The target was a fungal AP complex mu/sigma subunit domain-containing protein, possibly a single domain of it.

Target sequence: MISAFFIFNQKGEVLISRLYRTDLKRSIADVFRIQVISNSDVRSPIITLGSTSFFHVRVNNVYLMAVTKNNANAALVFEFIYKFMNIARSYFGKVDEESVRNNFVLIYELIDGKQPF

Starting nanobody (VHH), numbered sequentially along the chain: QVQLQESGGGLVQAGGSLRLSCAASGRTSSIIRSGWFRKAPGKEREFVAAINDIIGIIYYADSVKGRFAFSRDNAKNTVYLQMNSLKPEDTAVYYCVALSVRIISPPDFELTDYWGQGTQVTVSS

Computed backbone of the complex, before any changes:
């Protein structure tokens, strides 16, 4: 199960933040920014720090990230990230910082993790 | 613009199993959430299970957690509810539901929910 979803700009600033678990702190975004965004020479799509795994994809000038706290199936996690990208492209054209900022309400509807109805 | 058809209901003895299916047709690419609700006589409609189709998070009501399993076959536009260890309390009409997005003019959009006709599940003691 995905515990959080984030979208970052090129500088590592958070554009979208959704935490699905109450025991996760938003500060985990800072760890990812330092570990992945600042280290452009090595691009592992999965970073594991302790019990926390960070699944990330770069598209245009943003990073999409899903966070897990358990033994998640990696293929399923990336499938969800790519599905988000495809839906977002079909709805507002492209996935980049400008498009994310202009479509905040729709993005939060797509990734809402509370009662789904 | 989205039609949902449930199947797989029936009569089963306590402890038994059933698998419900819900086939979606029409504008299925616009569906962002899919799920199941149930209505028993004398009770309010209750949430059973659902998926956020974008992020893939699956949710269960506490009363069915561990006994029911939600799954999806994207190629067939079909979701399933595998119901195991059935109890008389699970007797209800089960409804498939889907939430659909329609873009008006970005950033404006609408959400519409679609419901199936329901399928009866009866669990005898």
């Amino acid at each position: 199960m995905i515990s959080a979803f984030f979208i970052f700009n090129q500088k590592g600033e958070v554009l979208i933040s959704r935490l699905y678990r109450t025991d996760l702190k938003r500060s985990i975004a800072d760890v990812f920014r330092i570990q992945v965004i600042s280290n452009s020479d090595v691009r592992s799509p999965i970073i594991t720090l302790g019990s926390t795994s960070f699944f990330h994809v770069r598209v245009n000038n943003v990073y999409l990230m899903a966070v897990t706290k358990n033994n998640a199936n990696a293929a399923l996690v990336f499938e969800f990230i790519y599905k988000f990208m495809n839906i977002a492209r079909s709805y507002f054209g492209k996935v980049d910082e400008e498009s994310v900022r202009n479509n905040f309400v729709l993005i939060y509807e797509l990734i809402d993790g509370k009662q789904p109805f | 613009q989205v039609q949902l058809q449930e199947s797989g209901g029936g009569l089963v003895q306590a402890g038994g199993s059933l698998r419900l299916s819900c086939a979606a047709s029409g504008r299925t690419s616009s569906i962002i959430r899919s799920g199941w609700f149930r209505k028993a006589p004398g009770k309010e409609r209750e949430f059973v299970a659902a998926i956020n189709d974008i992020i893939g998070i699956i949710y269960y009501a506490d009363s069915v957690k561990g006994r029911f399993a939600f799954s999806r076959d994207n190629a067939k536009n079909t979701v399933y509810l595998q119901m195991n260890s059935l109890k008389p309390e699970d007797t209800a009409v089960y409804y498939c539901v889907a939430l659909s997005v329609r873009i008006i003019s970005p950033p404006d959009f609408e959400l519409t929910d679609y419901w199936g006709q329901g399928t009866q599940v009866t669990v005898s003691s």

All structures and binding outcomes described here were computed, and none was measured.

## Step 1: V101R

Predicted binding after V101R was much weaker than for the starting design. Valine 101, in the binder's CDR3, had rested against target Y91, and the variant could not be placed reliably on the target. A long, charged side chain may have been a poor replacement for this compact nonpolar contact.

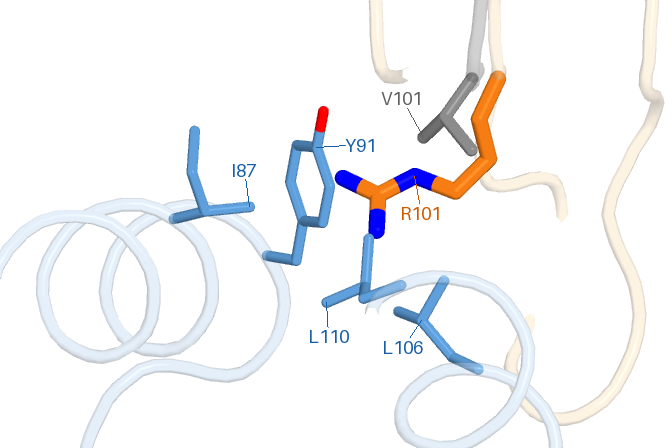
V101R overlaid on the earlier pose near target I87, Y91, L106 and L110, with the old side chain gray, the new one orange and target residues blue. Dashes in these pictures mark polar contacts in a single prediction; some don't hold up in repeat predictions, and the text doesn't count them.

## Step 2: I54Y, L99I and I103T

Together, I54Y, L99I and I103T made the modelled binder far less sticky toward the target. In CDR2, I54 had contacted target F84 and L110, while in CDR3, L99 had met target F117 and I103 target Y91. No dependable complex emerged. Since these nonpolar contacts were altered at once, the loss could not be assigned to any one substitution.

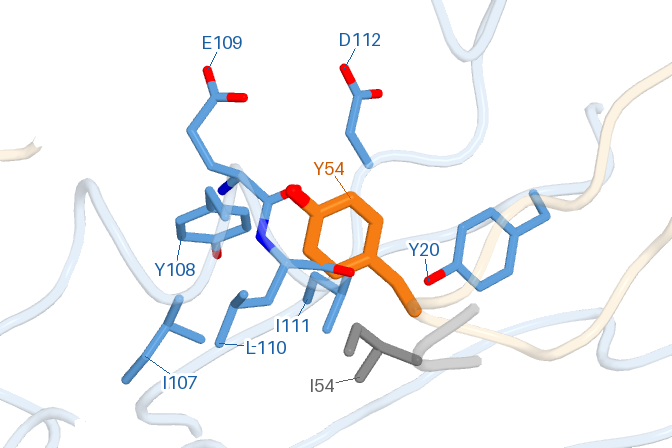
I54Y overlaid on the earlier pose, with target Y20 and I107 through D112.

## Step 3: N52S

In silico, N52S lowered affinity sharply, leaving the binder's position uncertain. N52 in CDR2 had hydrogen-bonded to the backbone of target L110 and D112, where a helix gives way to the terminal loop. Serine is also polar, but its shorter side chain probably could not bridge the same groups.

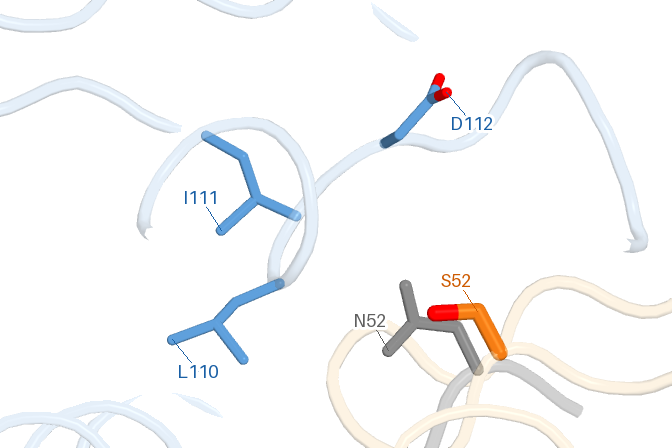
N52S beside target L110, I111 and D112.

## Step 4: R33K

Versus the starting design, the R33K variant was predicted to bind about equally well. R33 in CDR1 had hydrogen-bonded to the backbone of target E109 and P116. Lysine instead formed a salt bridge with target D112 and a hydrogen bond to the backbone of Q115, while still lying against P116 and F117. The new polar contacts apparently offset the old ones, and arginine was retained.

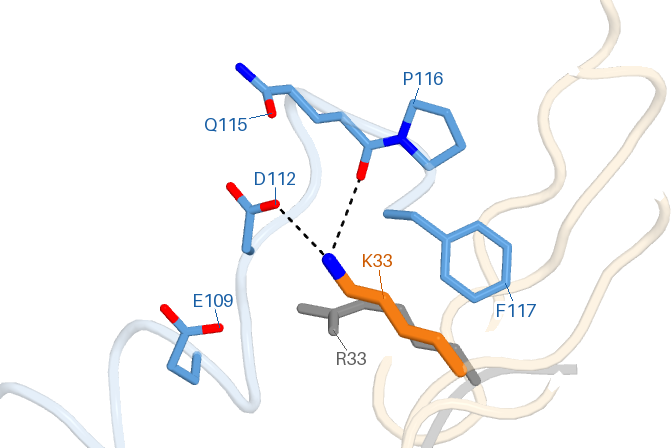
R33K among target E109, D112, Q115, P116 and F117.

## Step 5: S30W, V97W and F109I

Once S30W, V97W and F109I were introduced, the computed interaction weakened greatly. S30 in CDR1 had only grazed target Y91. In CDR3, V97 had contacted target F117, and F109 had covered target V105, L106 and E109. The variant had no well-defined placement. Crowding by the tryptophans and loss of the phenylalanine ring were both plausible causes.

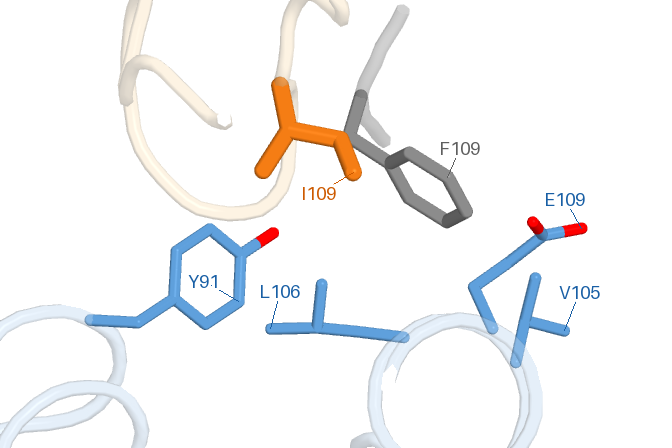
F109I with target Y91, V105, L106 and E109.

## Step 6: F109L

Predicted binding after F109L alone was much weaker, and the binding mode could not be established. Leucine kept this CDR3 position hydrophobic, so nonpolar character was evidently not enough. The helical surface at target V105, L106 and E109 appeared to need the breadth of a ring.

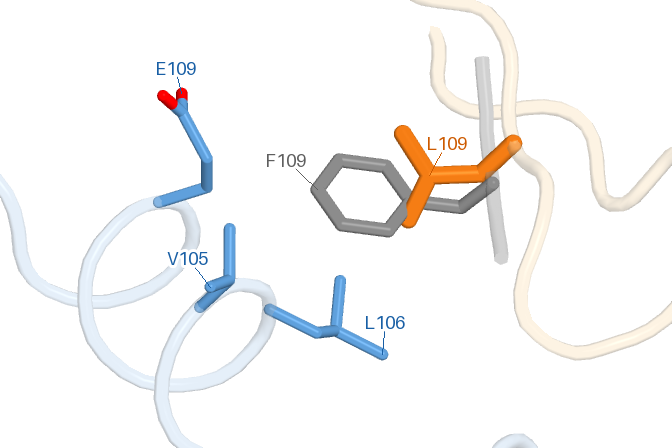
F109L overlaid on the earlier pose beside target V105, L106 and E109.

## Step 7: I103F

I103F rendered the modelled binder stickier toward the target. Isoleucine had contacted target Y91, and phenylalanine extended this to S90. Neighboring CDR3 contacts shifted as well: V101 left target Y91, P106 settled against it, and P107 and D108 hydrogen-bonded to it through their backbones. The larger ring may have helped organize the loop around this tyrosine. The variant became the best design so far.

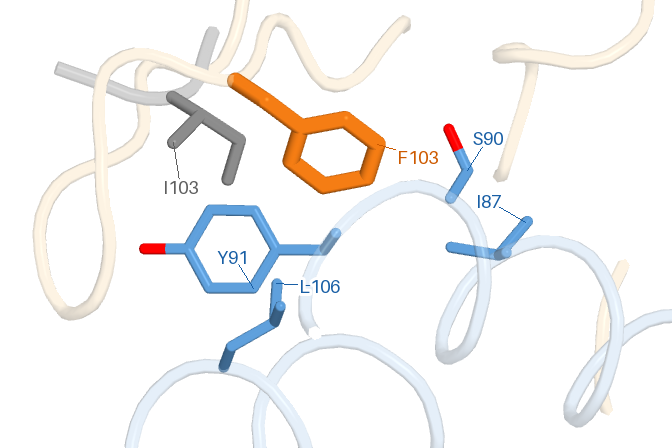
I103F with target I87, S90, Y91 and L106.

## Step 8: P107T

In silico, P107T lowered affinity relative to the I103F design. Threonine at this CDR3 position made no persistent target contact, so the proline's backbone hydrogen bond to target Y91 disappeared. Binder P106 also lost target Y91, and binder F109 lost target E109. In this version of the loop, the rigid proline may have supported those contacts.

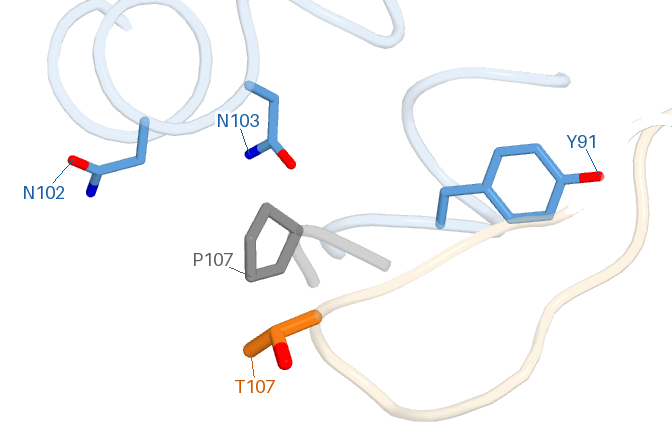
P107T near target Y91, N102 and N103.

## Step 9: R33M

Versus the best design so far, the R33M variant was predicted to be a much weaker binder, with no trustworthy placement. Methionine offers a long side chain but cannot replace arginine's hydrogen bonds to the backbone of target E109 and P116. Given that lysine had been tolerated, this CDR1 site probably required a positively charged hydrogen-bond donor.

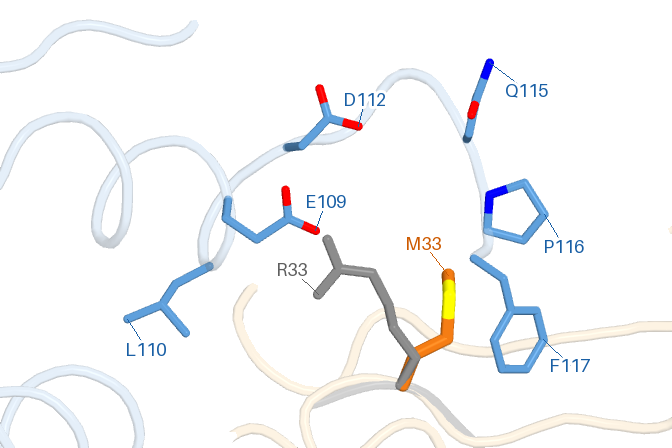
R33M overlaid on the earlier pose, with target E109, L110, D112 and Q115 through F117.

## Step 10: I54F

Once I54F was introduced, the computed interaction weakened. Isoleucine had contacted target K83, F84 and L110, and the ring additionally reached F80, I87 and I111. Binder I55 and F103 also gained contacts, with target F80 and L106 respectively. However, binder I32 lost target L110, F103 lost target S90, and framework N74 lost its hydrogen bond to target E79. The extra bulk in CDR2 seemingly disturbed the surrounding fit.

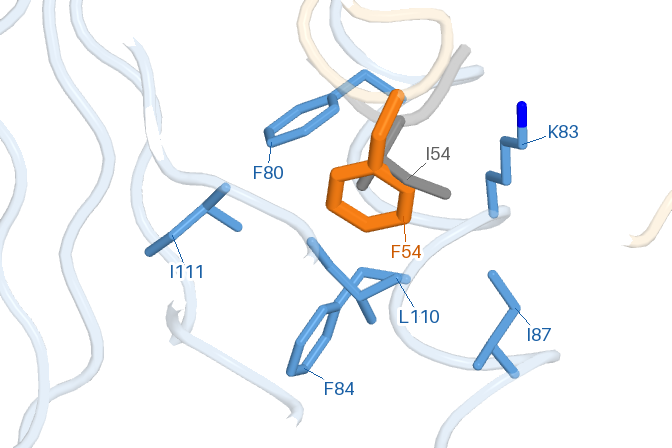
I54F among target F80, K83, F84, I87, L110 and I111.

## Step 11: T28N

Predicted binding after T28N was essentially unchanged. This CDR1 threonine had only brushed target K83, and asparagine made no lasting contact. Elsewhere, binder I55 gained target I2 while binder F109 lost target E109. The position appeared peripheral, and the substitution was not carried forward.

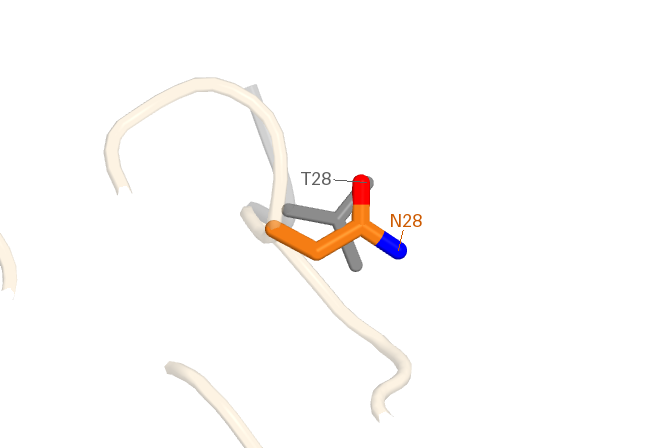
T28N, with no target residue close enough to be drawn.

## Step 12: G56I

G56I left the modelled binder far less sticky toward the target. The CDR2 glycine had scarcely met target F80, whereas isoleucine pressed against E79 and F80. Binder I54 and I55 also gained nonpolar contacts, but N52 lost its hydrogen bond to the backbone of target L110. A bulky side chain may have distorted a turn that relied on glycine's small size and flexibility.

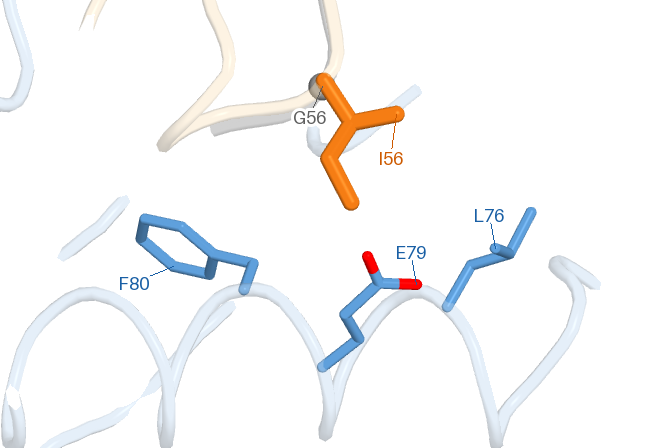
G56I near target L76, E79 and F80.

## Step 13: Y59E, F103L and F109L

In silico, Y59E, F103L and F109L together lowered affinity greatly and gave no reliable complex. Y59 in CDR2 had hydrogen-bonded to the backbone of target G113 and lain along G113, Q115 and P116. Binder F103 and F109 had both contacted target Y91 and nearby helical residues. F109L had been damaging alone in step 6, so the effect of removing the other rings remained unresolved.

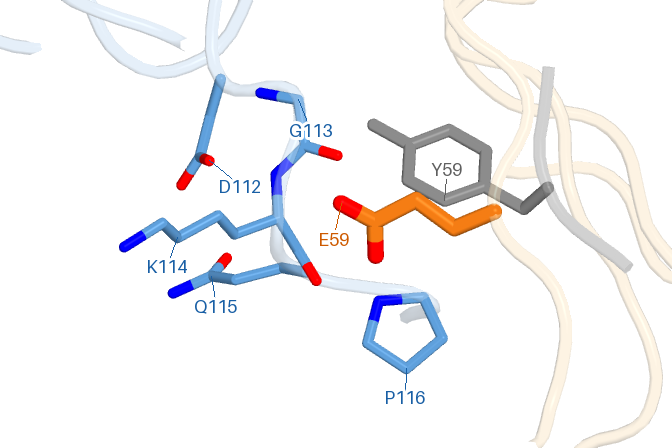
Y59E beside target D112 through P116.

## Step 14: S29D, L99R and P106G

Versus the best design so far, the variant with S29D, L99R and P106G was predicted to be the stronger binder. In CDR1, S29 had only skimmed target K83 and I87, whereas D29 made a backbone hydrogen bond to K83. In CDR3, R99 preserved leucine's contact with target F117, and G106 largely gave up proline's contact with target Y91. Binder R33 gained a hydrogen bond to the backbone of target L110. The added polar contacts may have helped, although no substitution was isolated. All three were carried forward with I103F.

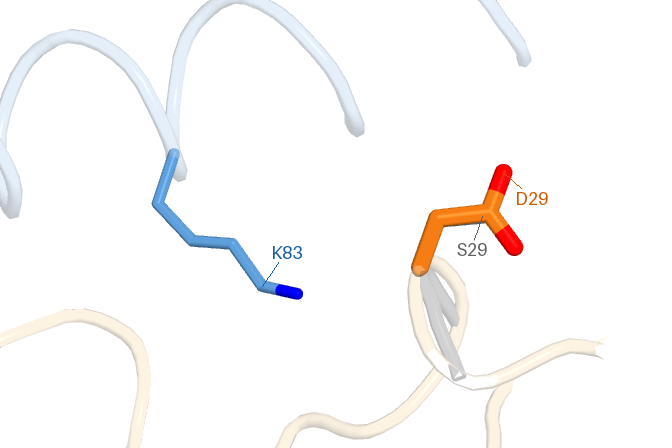
S29D beside target K83.

## Step 15: F109P

Once F109P was introduced, the computed interaction weakened severely. Binder F109 had spanned target Y91, V105 and L106, but proline reached only L106. As with leucine, a smaller side chain probably left too much of this surface uncovered, and proline may also have constrained CDR3.

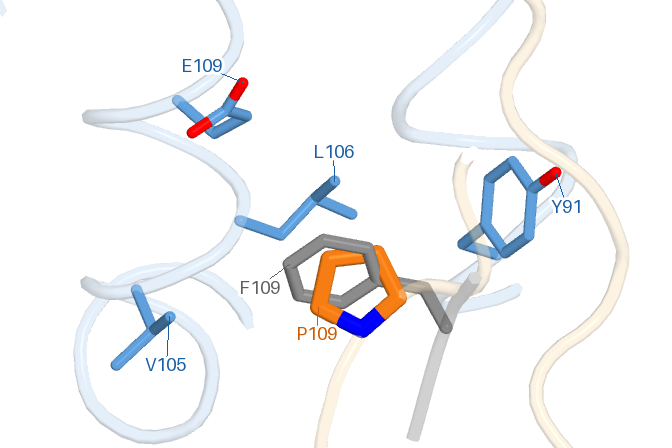
F109P with target Y91, V105, L106 and E109.

## Step 16: I32V, G56L and R102K

Predicted binding after I32V, G56L and R102K was much weaker. V32 in CDR1 kept the contact with target L110. L56 only grazed target L76 and E79, and K102 in CDR3 turned a marginal contact with target Y91 into a backbone hydrogen bond. Binder I54 and I55 gained nonpolar contacts much as in step 12, while D29 lost its bond to target K83. That resemblance suggested a role for replacing G56, without isolating it.

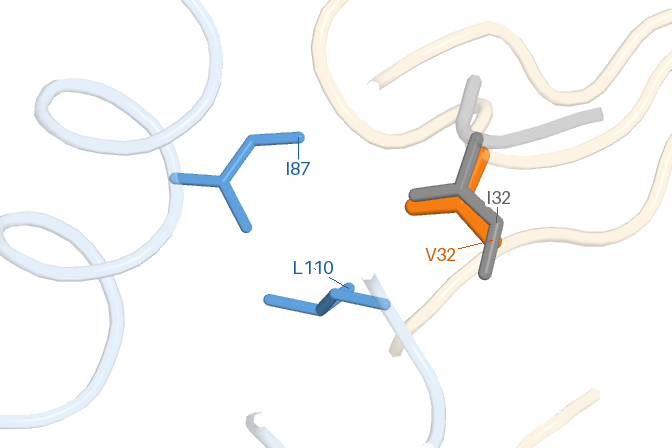
I32V near target I87 and L110.

## Step 17: D53Y

D53Y made the modelled binder less sticky toward the target. Both side chains at this CDR2 position had only marginal contact with target F80 and K83. Binder R33 exchanged its hydrogen bond to the backbone of target L110 for bonds to that of D112 and Q115. These contacts did not clearly explain the decline.

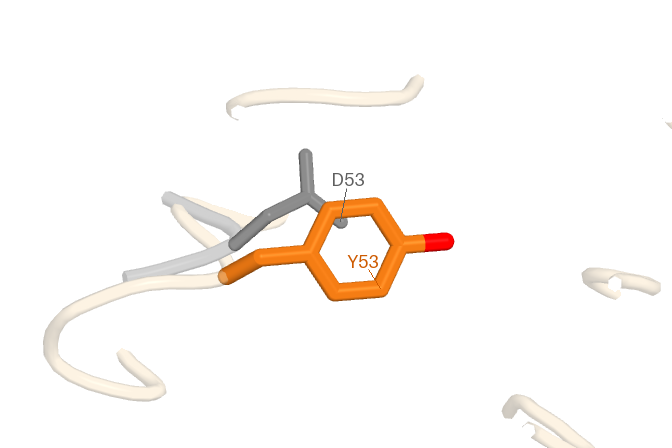
D53Y, with no target residue near enough to be shown.

## Step 18: P107T

In silico, P107T raised affinity when added to the step 14 design, reversing its effect in step 8, and it was kept. By now, proline only brushed target N103, and threonine lightly touched N102 and N103, so direct contacts did not account for the gain. Binder P106 had become glycine and P107 no longer bonded to target Y91, which may have removed the earlier cost of replacing it.

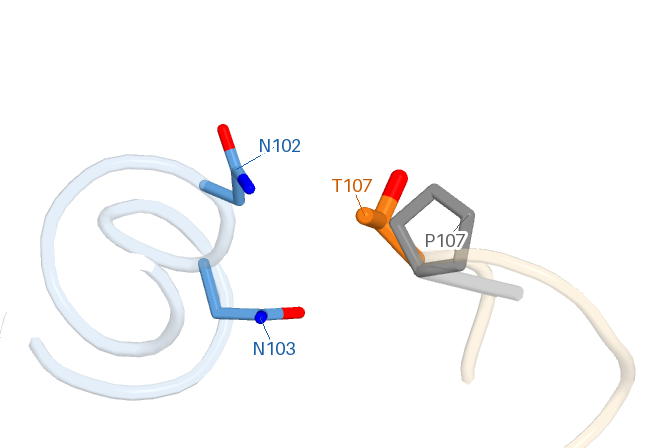
P107T near target N102 and N103.

## Final design

The best design overall carried S29D, L99R, I103F, P106G and P107T. It had a confidently modelled interface and was predicted to bind far better than the starting nanobody.

Final sequence: QVQLQESGGGLVQAGGSLRLSCAASGRTDSIIRSGWFRKAPGKEREFVAAINDIIGIIYYADSVKGRFAFSRDNAKNTVYLQMNSLKPEDTAVYYCVARSVRFISGTDFELTDYWGQGTQVTVSS

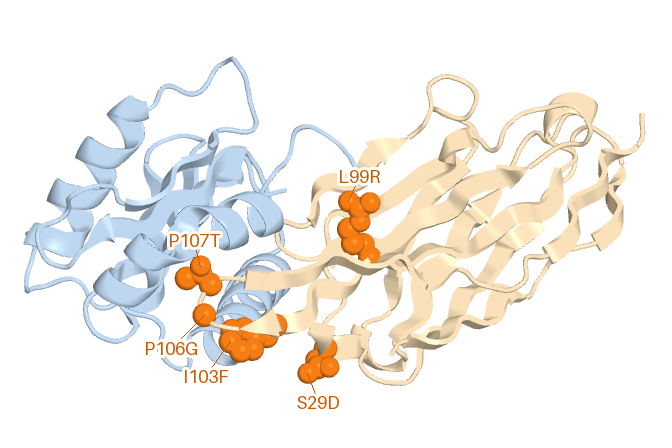
The final complex, with the target pale blue, the binder pale orange and side chains that differ from the start as orange spheres.

## What the predictions favored

At target E109 through P116, the predictions favored side chains able to hydrogen-bond to the backbone: asparagine at binder position 52 and a positively charged residue, arginine or lysine, at 33. Binder Y59 also bonded to this stretch, and F37, A50, V97 and R99 surrounded target F117, although none of these was varied alone.

On the target's helices, the predictions favored phenylalanine at binder position 103 against Y91 and at 109 across Y91, V105, L106 and E109. Near target F84 and L110, isoleucine suited binder position 54 better than phenylalanine, and glycine was preferred at 56. Threonine at 107 was favored only in the design that already carried S29D, L99R and P106G.

The changes to avoid were a smaller side chain at binder position 52 or 109, loss of the charge at 33, arginine at 101 in the starting loop, and added bulk at 53, 54 or 56. Extra nonpolar contacts did not improve predicted binding when existing hydrogen bonds were lost with them.